A phenylalanine on a loop, right after a methionine in a helix, gives this site its character: two greasy side chains in a row, with glutamines on one side and a charged helix on the other. They belong to a ribonuclease P protein subunit p14-like protein from the scorpion Centruroides, shown here perhaps as a single domain. The binder is a nanobody, and both chains are numbered sequentially from the first residue shown, not by an antibody scheme.

Target sequence: MEFLEEASPYKDKEFCYLDVFLEFDRNYENEIDENHFKCIVVQALQQMFGIVGSAIDIDVLKYREEDRRAFLRCPGKKVEKVRIALTIFSSYENVNCCFRINKVTPDLTSLSKNT

Starting binder sequence: QVQLVESGGGLVQAGGSLRLSCAASGRTFSIVATGWFRQAPGKEREIVGAINSPNGRTYYADSVRGRVTISRDYAQNTVYLQMNSLKPEDTAVYYCAATVRVRSDGSSGLTYQFYWGQGTQVTVSS

Structure prediction before any mutation:
């Protein structure tokens, strides 16, 4: 059962966009391509919200592999769940990591203004 | 099954402080994350914050940032919500919720299950 669906600051927006980096505490030698990056985001959602977290629609709009930076799209109603899950996510394959959320905006053109 | 019990709610004057507890009990599970949520009369339930259970990383909603702290006592499977500088608009029923990793009986393996506590009332008088 889900009780969080209506408490988003962007709940009246169809979409919300996030500019995020995945950072590791030490050298992480495996490649993370776009599909793999999306799987990590889904894992973060499941670790916070259980299996229903995987039902949140996440799209990777743009991904830069060399610094593991992505522009994500999610439903505006779900953006707080995404922010929570990414913020508390802390390890992957036994390597400490974190997502750094650089920007959250309902306006896609706002992402392009971030250096 | 996992049971979550909130405690520590009550009446407090504006500007005061209150500490809520969420105690988890049950068999054969690992808590992955714990969240605090609240719902005021006539309003939608909203996140207050969350903690990653293994490493203690936290999240706080903008409405409470700087006024709350979430912490965990590993030995007692208890998560705390410390609230300071309380305002009348913080009046709500506060819920904890947790995600646990459980073993599936089927051929798949691990699953994540989400559980709610029953809530504790916090009332902040002006």
């Amino acid at each position: 059962m889900e009780f969080l669906e209506e408490a988003s600051p962007y709940k009246d927006k169809e979409f919300c966009y996030l500019d995020v980096f995945l950072e590791f505490d030490r050298n992480y030698e495996n490649e993370i391509d776009e599909n793999h990056f999306k799987c990590i985001v889904v894992q973060a959602l499941q670790q916070m919200f259980g299996i229903v977290g995987s039902a949140i629609d996440i799209d990777v709009l743009k991904y830069r592999e060399e610094d593991r930076r992505a522009f994500l799209r999610c439903p505006g109603k779900k953006v707080e769940k995404v922010r929570i899950a990414l913020t508390i996510f802390s390890s992957y394959e036994n390597v400490n990591c974190c997502f750094r959320i650089n920007k959250v905006t309902p306006d896609l053109t706002s992402l392009s203004k971030n250096t | 099954q996992v049971q979550l019990v909130e405690s520590g709610g009550g009446l407090v004057q504006a500007g005061g402080s209150l500490r809520l507890s969420c105690a988890a009990s049950g068999r054969t599970f690992s808590i992955v994350a714990t969240g605090w949520f609240r719902q005021a009369p006539g309003k939608e339930r909203e996140i207050v914050g969350a903690i990653n259970s293994p490493n203690g990383r936290t999240y706080y909603a903008d409405s409470v940032r700087g006024r709350v702290t979430i912490s965990r006592d590993y030995a007692q499977n208890t998560v705390y919500l410390q609230m300071n500088s309380l305002k009348p608009e913080d009046t709500a029923v506060y819920y904890c919720a947790a995600t646990v990793r459980v073993r599936s009986d089927g051929s798949s393996g691990l699953t994540y299950q989400f559980y709610w506590g029953q809530g504790t009332q916090v009332t902040v008088s002006s």

The structures and the binding outcomes described below all came from a structure prediction model; none was measured.

In the starting model, the target's M48 and F49 lay under the binder's A33, A50, T99 and F114. Binder Y112 covered target Q46, Q47 and G50, while V32 touched Q47. Across the site, binder Y59 and R57 reached the target segment running from E80 to F89. Each candidate below changed the incumbent, the best design so far, by one or two mutations.

The first candidate carried N55T and Y59Q, both in CDR2, and the pair was predicted to be strongly damaging. In the incumbent, N55 hydrogen-bonded to target S90, while Y59 hydrogen-bonded to E80 and lay against I84 and T87. With both changed, the model no longer settled on a binding arrangement. Glutamine lacks tyrosine's aromatic ring, which may have cost contact with I84 and T87, but the two effects cannot be separated. The incumbent stayed.

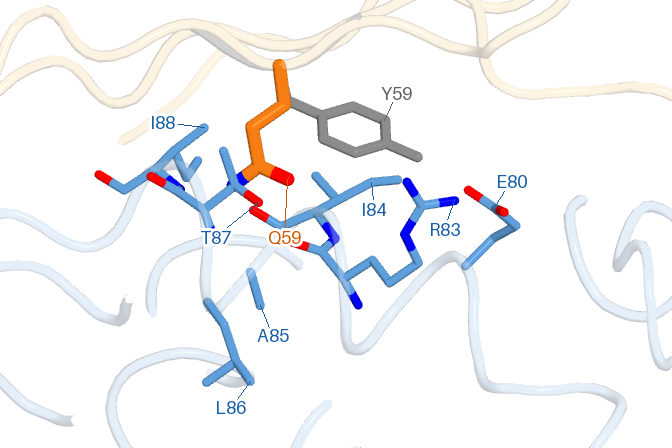
Close-up of Y59Q laid onto the earlier design's pose, with the old side chain gray, the new one orange and target residues including E80, R83, I84 and T87 blue. Throughout, dashed lines are the polar contacts of just the one model drawn; the text counts only contacts that most of the models share.

V32H in CDR1 and A50S in CDR2 came next, and together they too were predicted to be strongly damaging. V32 had rested on target Q47, and A50 on M48 and I88. Both replacements are more polar than the residues they displaced, a likely handicap beside M48 and I88, and no dependable placement emerged. Which one did the harm is unclear, and neither was kept.

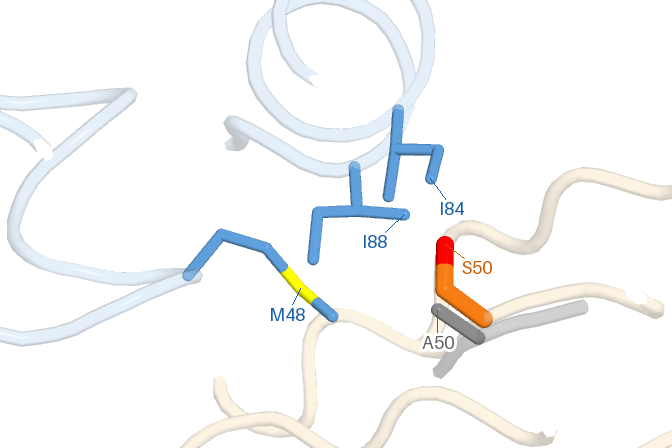
Close-up of A50S laid onto the earlier design's pose, with target residues M48, I84 and I88.

The following candidate made a single change in CDR3, T99V. It was predicted to be strongly damaging. T99 had touched target Q47 and M48, and its side chain had hydrogen-bonded to the backbone of M48. Valine is close to threonine in size but has no hydroxyl, so the loss of that hydrogen bond is the probable reason. T99 remained in the incumbent.

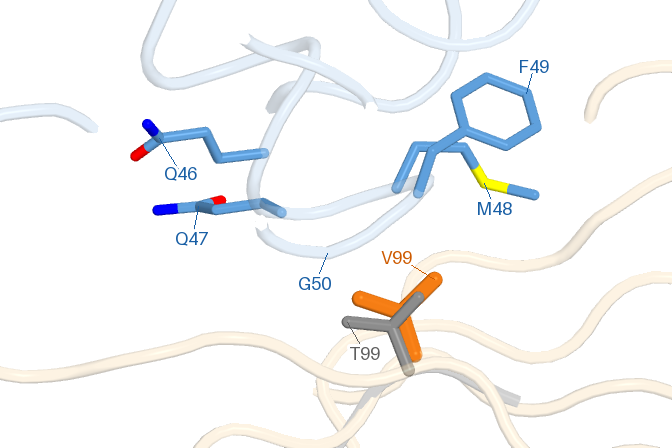
Close-up of T99V laid onto the earlier design's pose, with target residues Q46, Q47, M48, F49 and G50.

A50L in CDR2 was then combined with Y112A in CDR3, a pair predicted to be strongly damaging. One mutation enlarged a small residue facing M48 and I88; the other stripped a large aromatic side chain from Q46, Q47 and G50. Either crowding or lost coverage could account for the failure, and the model gave no trustworthy arrangement from which to choose. Both were dropped.

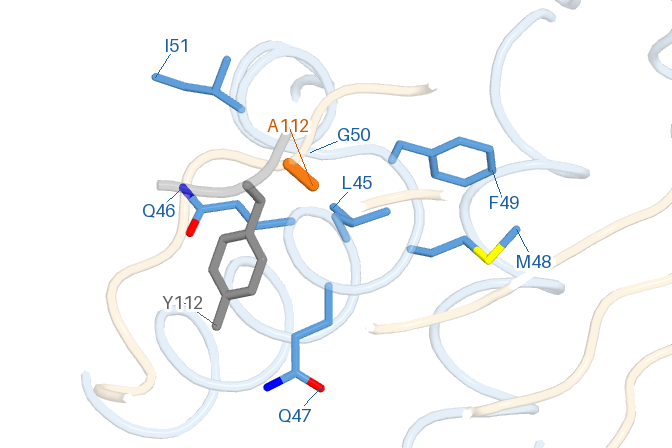
Close-up of Y112A laid onto the earlier design's pose, with target residues including Q46, Q47, G50 and I51.

F114A, alone in CDR3, was also predicted to be strongly damaging. F114 had covered the target's F49. Alanine is far smaller, and the inference is that it left too little nonpolar surface there. The incumbent kept its phenylalanine.

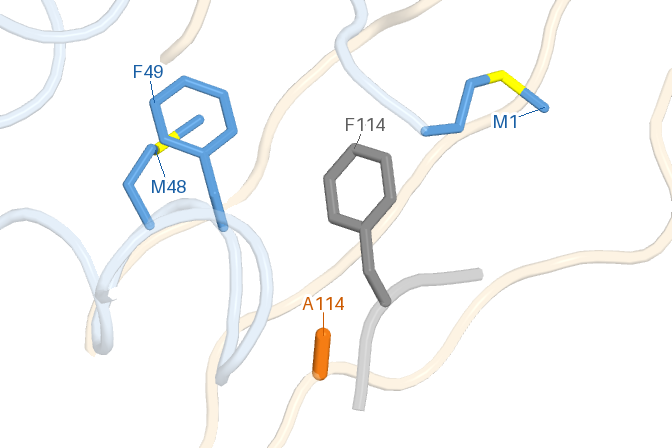
Close-up of F114A, with target residues M1, M48 and F49.

Another candidate paired Y59L in CDR2 with F114Y in CDR3, and the prediction was again strongly damaging. Leucine cannot make the hydrogen bond that Y59 had made to target E80, whereas tyrosine adds a polar hydroxyl to the ring that had rested on F49. The pair had no convincing bound model, so blame cannot be divided between them. Neither was carried forward.

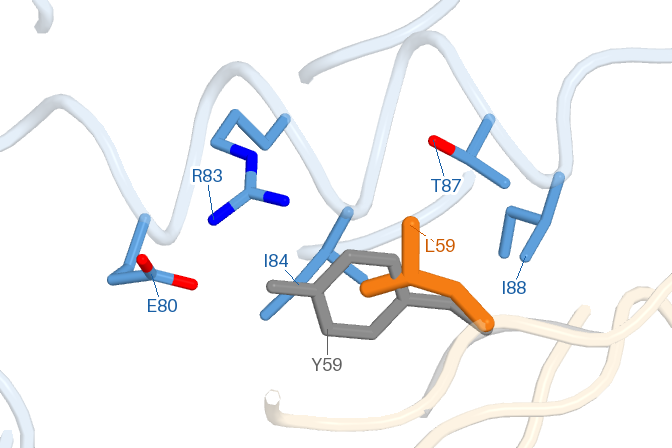
Close-up of Y59L laid onto the earlier design's pose, with target residues E80, R83, I84, T87 and I88.

Y59D put an acid at the same CDR2 position, by itself, and was predicted to be strongly advantageous. The tyrosine's hydrogen bond to E80 gave way to a salt bridge with target R83 and a hydrogen bond to T87, while contact with I84 and T87 persisted. Opposite charge is the likely reason, since neither glutamine nor leucine could have supplied it. The binder also shifted: I47 gained F49, but E44 lost its salt bridge with K11 and N55 its hydrogen bond to S90. Y59D joined the incumbent.

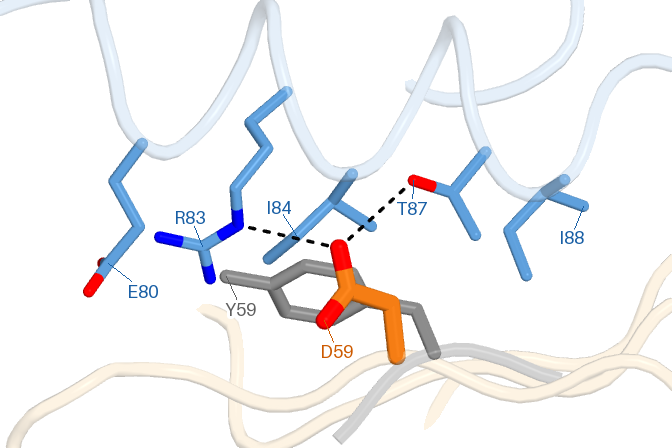
Close-up of Y59D, with target residues E80, R83, I84, T87 and I88.

P54R and N55S, neighbors in CDR2, were introduced together and predicted to be advantageous, by a plain rather than a large margin. Position 54 had no lasting contact with the target before or after. N55, by then only grazing target S90, became a serine that hydrogen-bonded to it. That new bond may have helped, though the pair was never split. Nearby, R57 regained a hydrogen bond to the backbone of F89. Both mutations were carried forward.

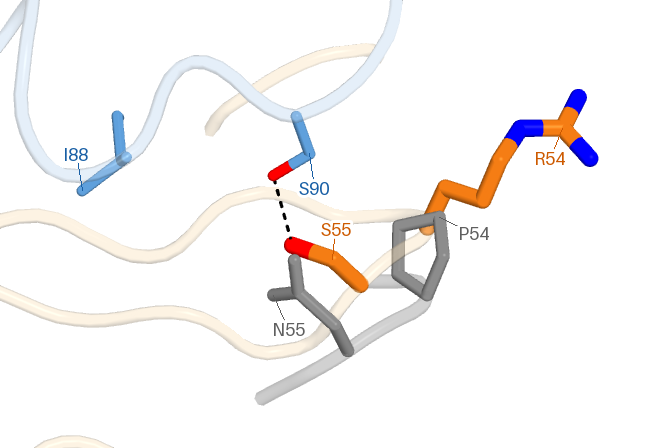
Close-up of P54R and N55S, with target residues I88 and S90.

A33G in CDR1 and N52R in CDR2 made up the next candidate, predicted to be strongly damaging. A33 had touched target M48; N52 had lain against I88, hydrogen-bonding to its backbone and to S90. Glycine removes the small nonpolar group, and arginine is much bulkier than asparagine. Either might explain why no reliable binding arrangement remained, and the incumbent was unchanged.

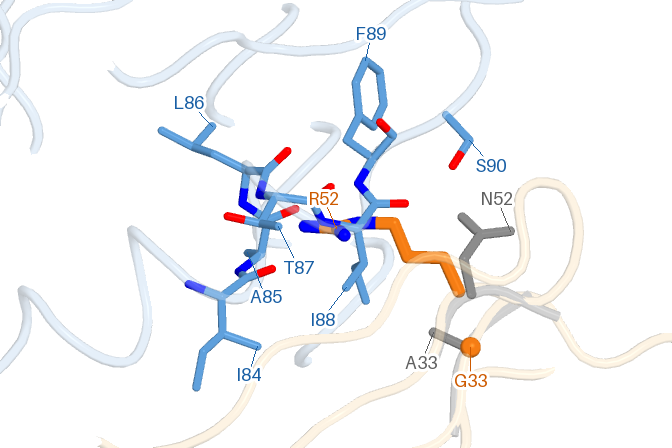
Close-up of A33G and N52R laid onto the earlier design's pose, with target residues including I84, I88, F89 and S90.

T99N returned to the CDR3 threonine and was predicted to be strongly damaging. This time the model held together: N99 still touched target Q47 and hydrogen-bonded to its backbone, but the bond to the backbone of M48 was gone. N52 also lost S90, and Y112 lost its hydrogen bond to Q47. Asparagine is polar but larger than threonine, so polarity alone was apparently not enough. The threonine stayed.

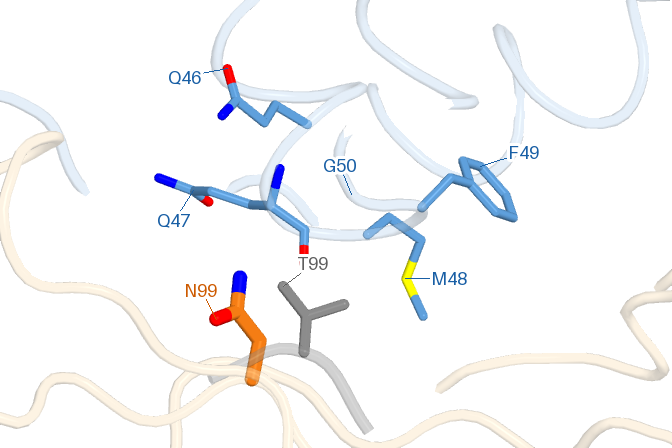
Close-up of T99N, with target residues Q46, Q47, M48, F49 and G50.

V32A in CDR1 and L110F in CDR3 were tried together and predicted to be tolerated, with no clear change either way. A32 only skimmed target Q47, where V32 had rested more fully, and F110 brought no more than slight contact with Q43. T99 exchanged its hydrogen bond to the backbone of M48 for contact with the M48 and F49 side chains. Alanine is smaller but still nonpolar, which may be why little was lost. With no gain, neither mutation was adopted.

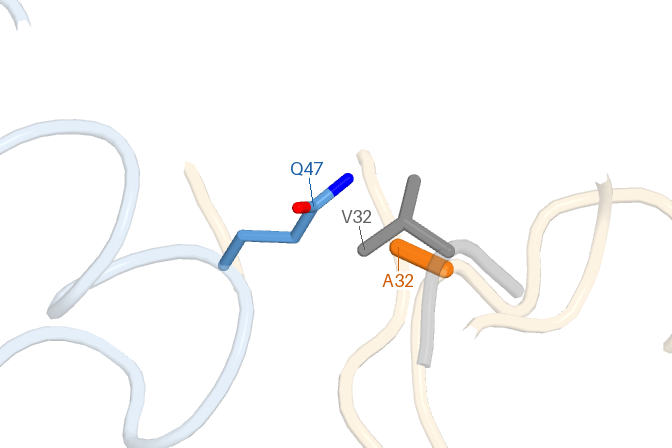
Close-up of V32A, with target residue Q47.

R57Q, a single CDR2 mutation, was predicted to be damaging, to a plain degree. R57 had lain along target T87, I88 and S90 and hydrogen-bonded to the backbones of F89 and C97. The shorter, uncharged glutamine instead bonded to T87 and to the backbone of I101, in a shifted arrangement where A33 and A50 left M48. The likeliest cause is the shorter reach, and the arginine was retained.

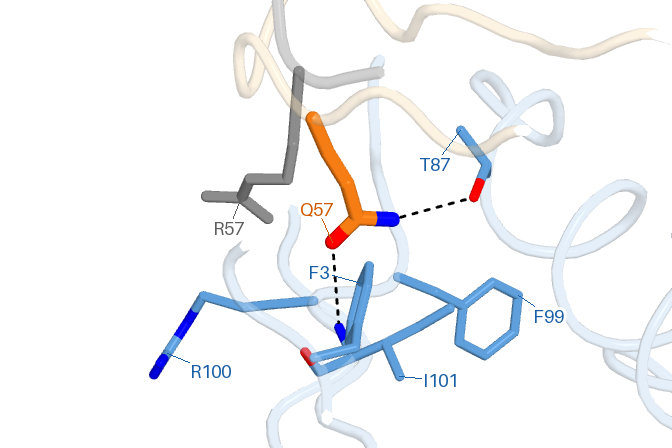
Close-up of R57Q, the old binder laid onto the new pose, with target residues F3, T87, F99, R100 and I101.

Y112W swapped one CDR3 aromatic for another, and it was predicted to be damaging, again plainly. W112 still covered target Q46 and Q47, but the hydrogen bonds Y112 had made to Q43 and Q47 disappeared. Tryptophan lacks tyrosine's hydroxyl, which suggests that here a ring is not sufficient by itself. The incumbent kept Y112.

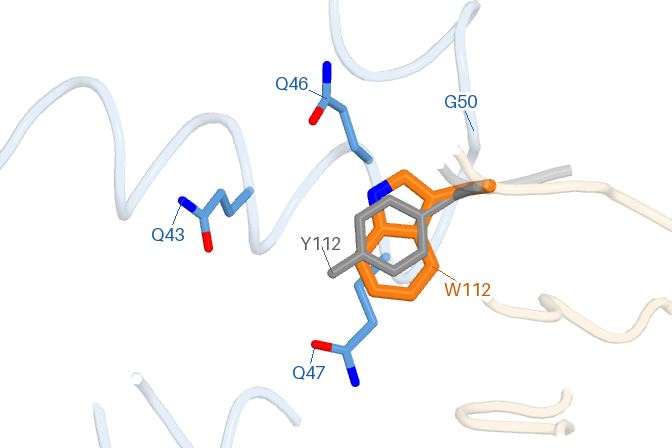
Close-up of Y112W, with target residues Q43, Q46, Q47 and G50.

R57L in CDR2 came with L110E in CDR3, and the prediction was strongly damaging. L57 merely brushed target T87, F99 and R100, losing the arginine's hydrogen bonds to the backbones of F89 and C97, which leucine's nonpolar side chain cannot make. E110 gained a hydrogen bond from its own backbone to N94. The whole binder sat differently, so the share owed to each mutation is uncertain. Both were discarded.

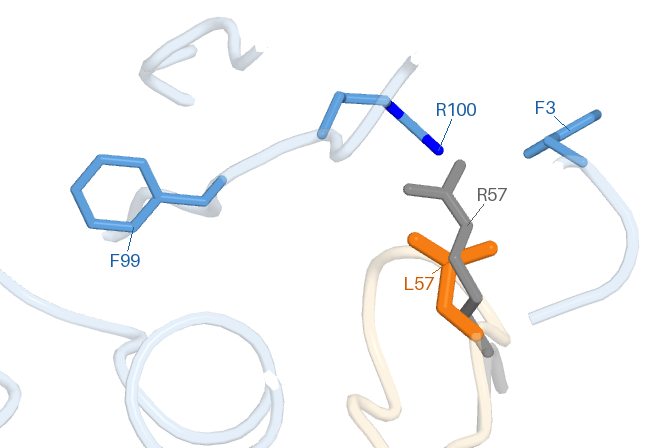
Close-up of R57L, the old binder laid onto the new pose, with target residues F3, F99 and R100.

V32N, on its own in CDR1, was predicted to be strongly damaging. N32 had no lasting contact with target Q47, and A33 let go of M48. Asparagine's polarity is the probable fault, given that alanine, also smaller than valine, had been tolerated here alongside L110F. V32 was kept.

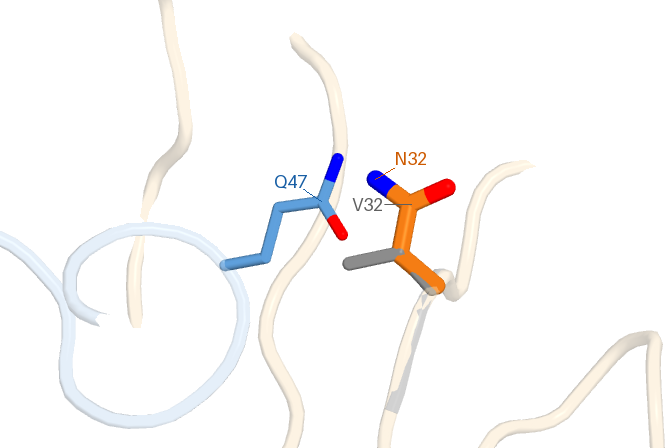
Close-up of V32N, with target residue Q47.

D105G and F114M, both in CDR3, formed a candidate predicted to be advantageous, by a plain margin. Position 105 touched nothing lasting on the target before or after, and M114 rested on F49 just as F114 had. Two hydrogen bonds were lost elsewhere, from R57 to the backbone of C97 and from T99 to that of Q47. The contacts therefore do not explain the gain, and the two mutations were not separated. Both entered the incumbent.

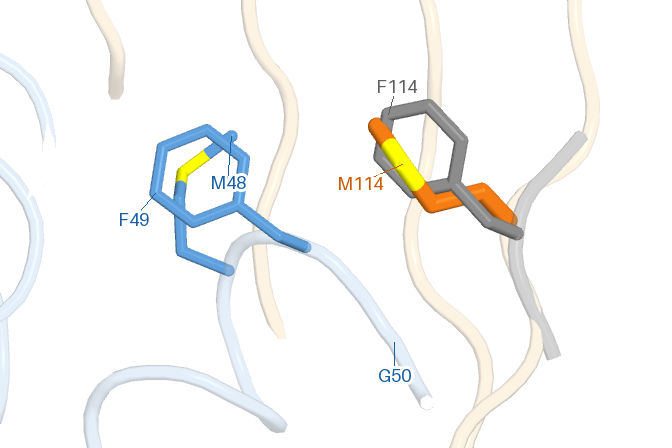
Close-up of F114M, with target residues M48, F49 and G50.

That design, carrying P54R, N55S, Y59D, D105G and F114M, is the overall best, with a predicted large advantage over the start.

Final binder sequence: QVQLVESGGGLVQAGGSLRLSCAASGRTFSIVATGWFRQAPGKEREIVGAINSRSGRTDYADSVRGRVTISRDYAQNTVYLQMNSLKPEDTAVYYCAATVRVRSGGSSGLTYQMYWGQGTQVTVSS

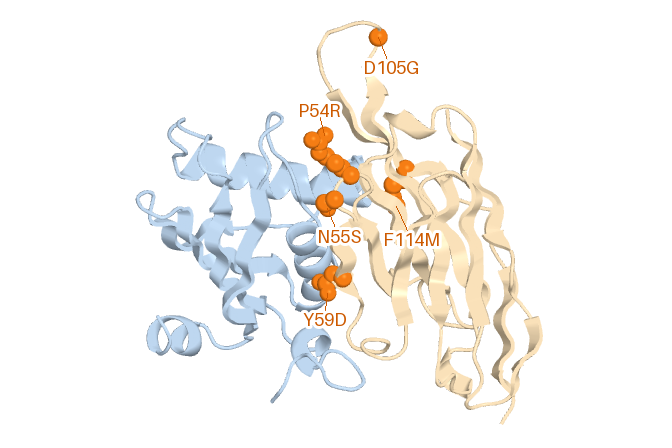
The whole final complex, with the target pale blue, the binder pale orange and the side chains that differ from the start shown as orange spheres.

Taken together, the predictions favor a binder that meets this target's greasy center with nonpolar side chains and its charged helix with an acid. Position 59 gives the clearest lesson: aspartate, facing R83, was the one replacement that helped, while glutamine and leucine failed, each in company with another mutation. Position 114 wants a sizable nonpolar side chain over F49. Alanine failed alone, methionine was accepted as part of a pair, and tyrosine's failure is clouded by its partner.

At position 99, threonine is favored over both valine and asparagine, so a small side chain with a hydroxyl seems to suit the stretch around Q47 and M48. Position 112 favors tyrosine, an aromatic that can also hydrogen-bond to the glutamines. Position 57 favors arginine, whose long side chain reaches the backbone of F89. Position 32 should stay nonpolar, and serine at 55 is a reasonable partner for S90, though its own contribution is unproven.

The things to avoid are polar residues at 32, a stub at 114, and loss of the arginine at 57. Changes at 33, 50 and 52 failed only in combinations, so caution there is sensible but not firmly established. The gains that came with P54R and D105G, neither of which touches the target steadily, remain unassigned.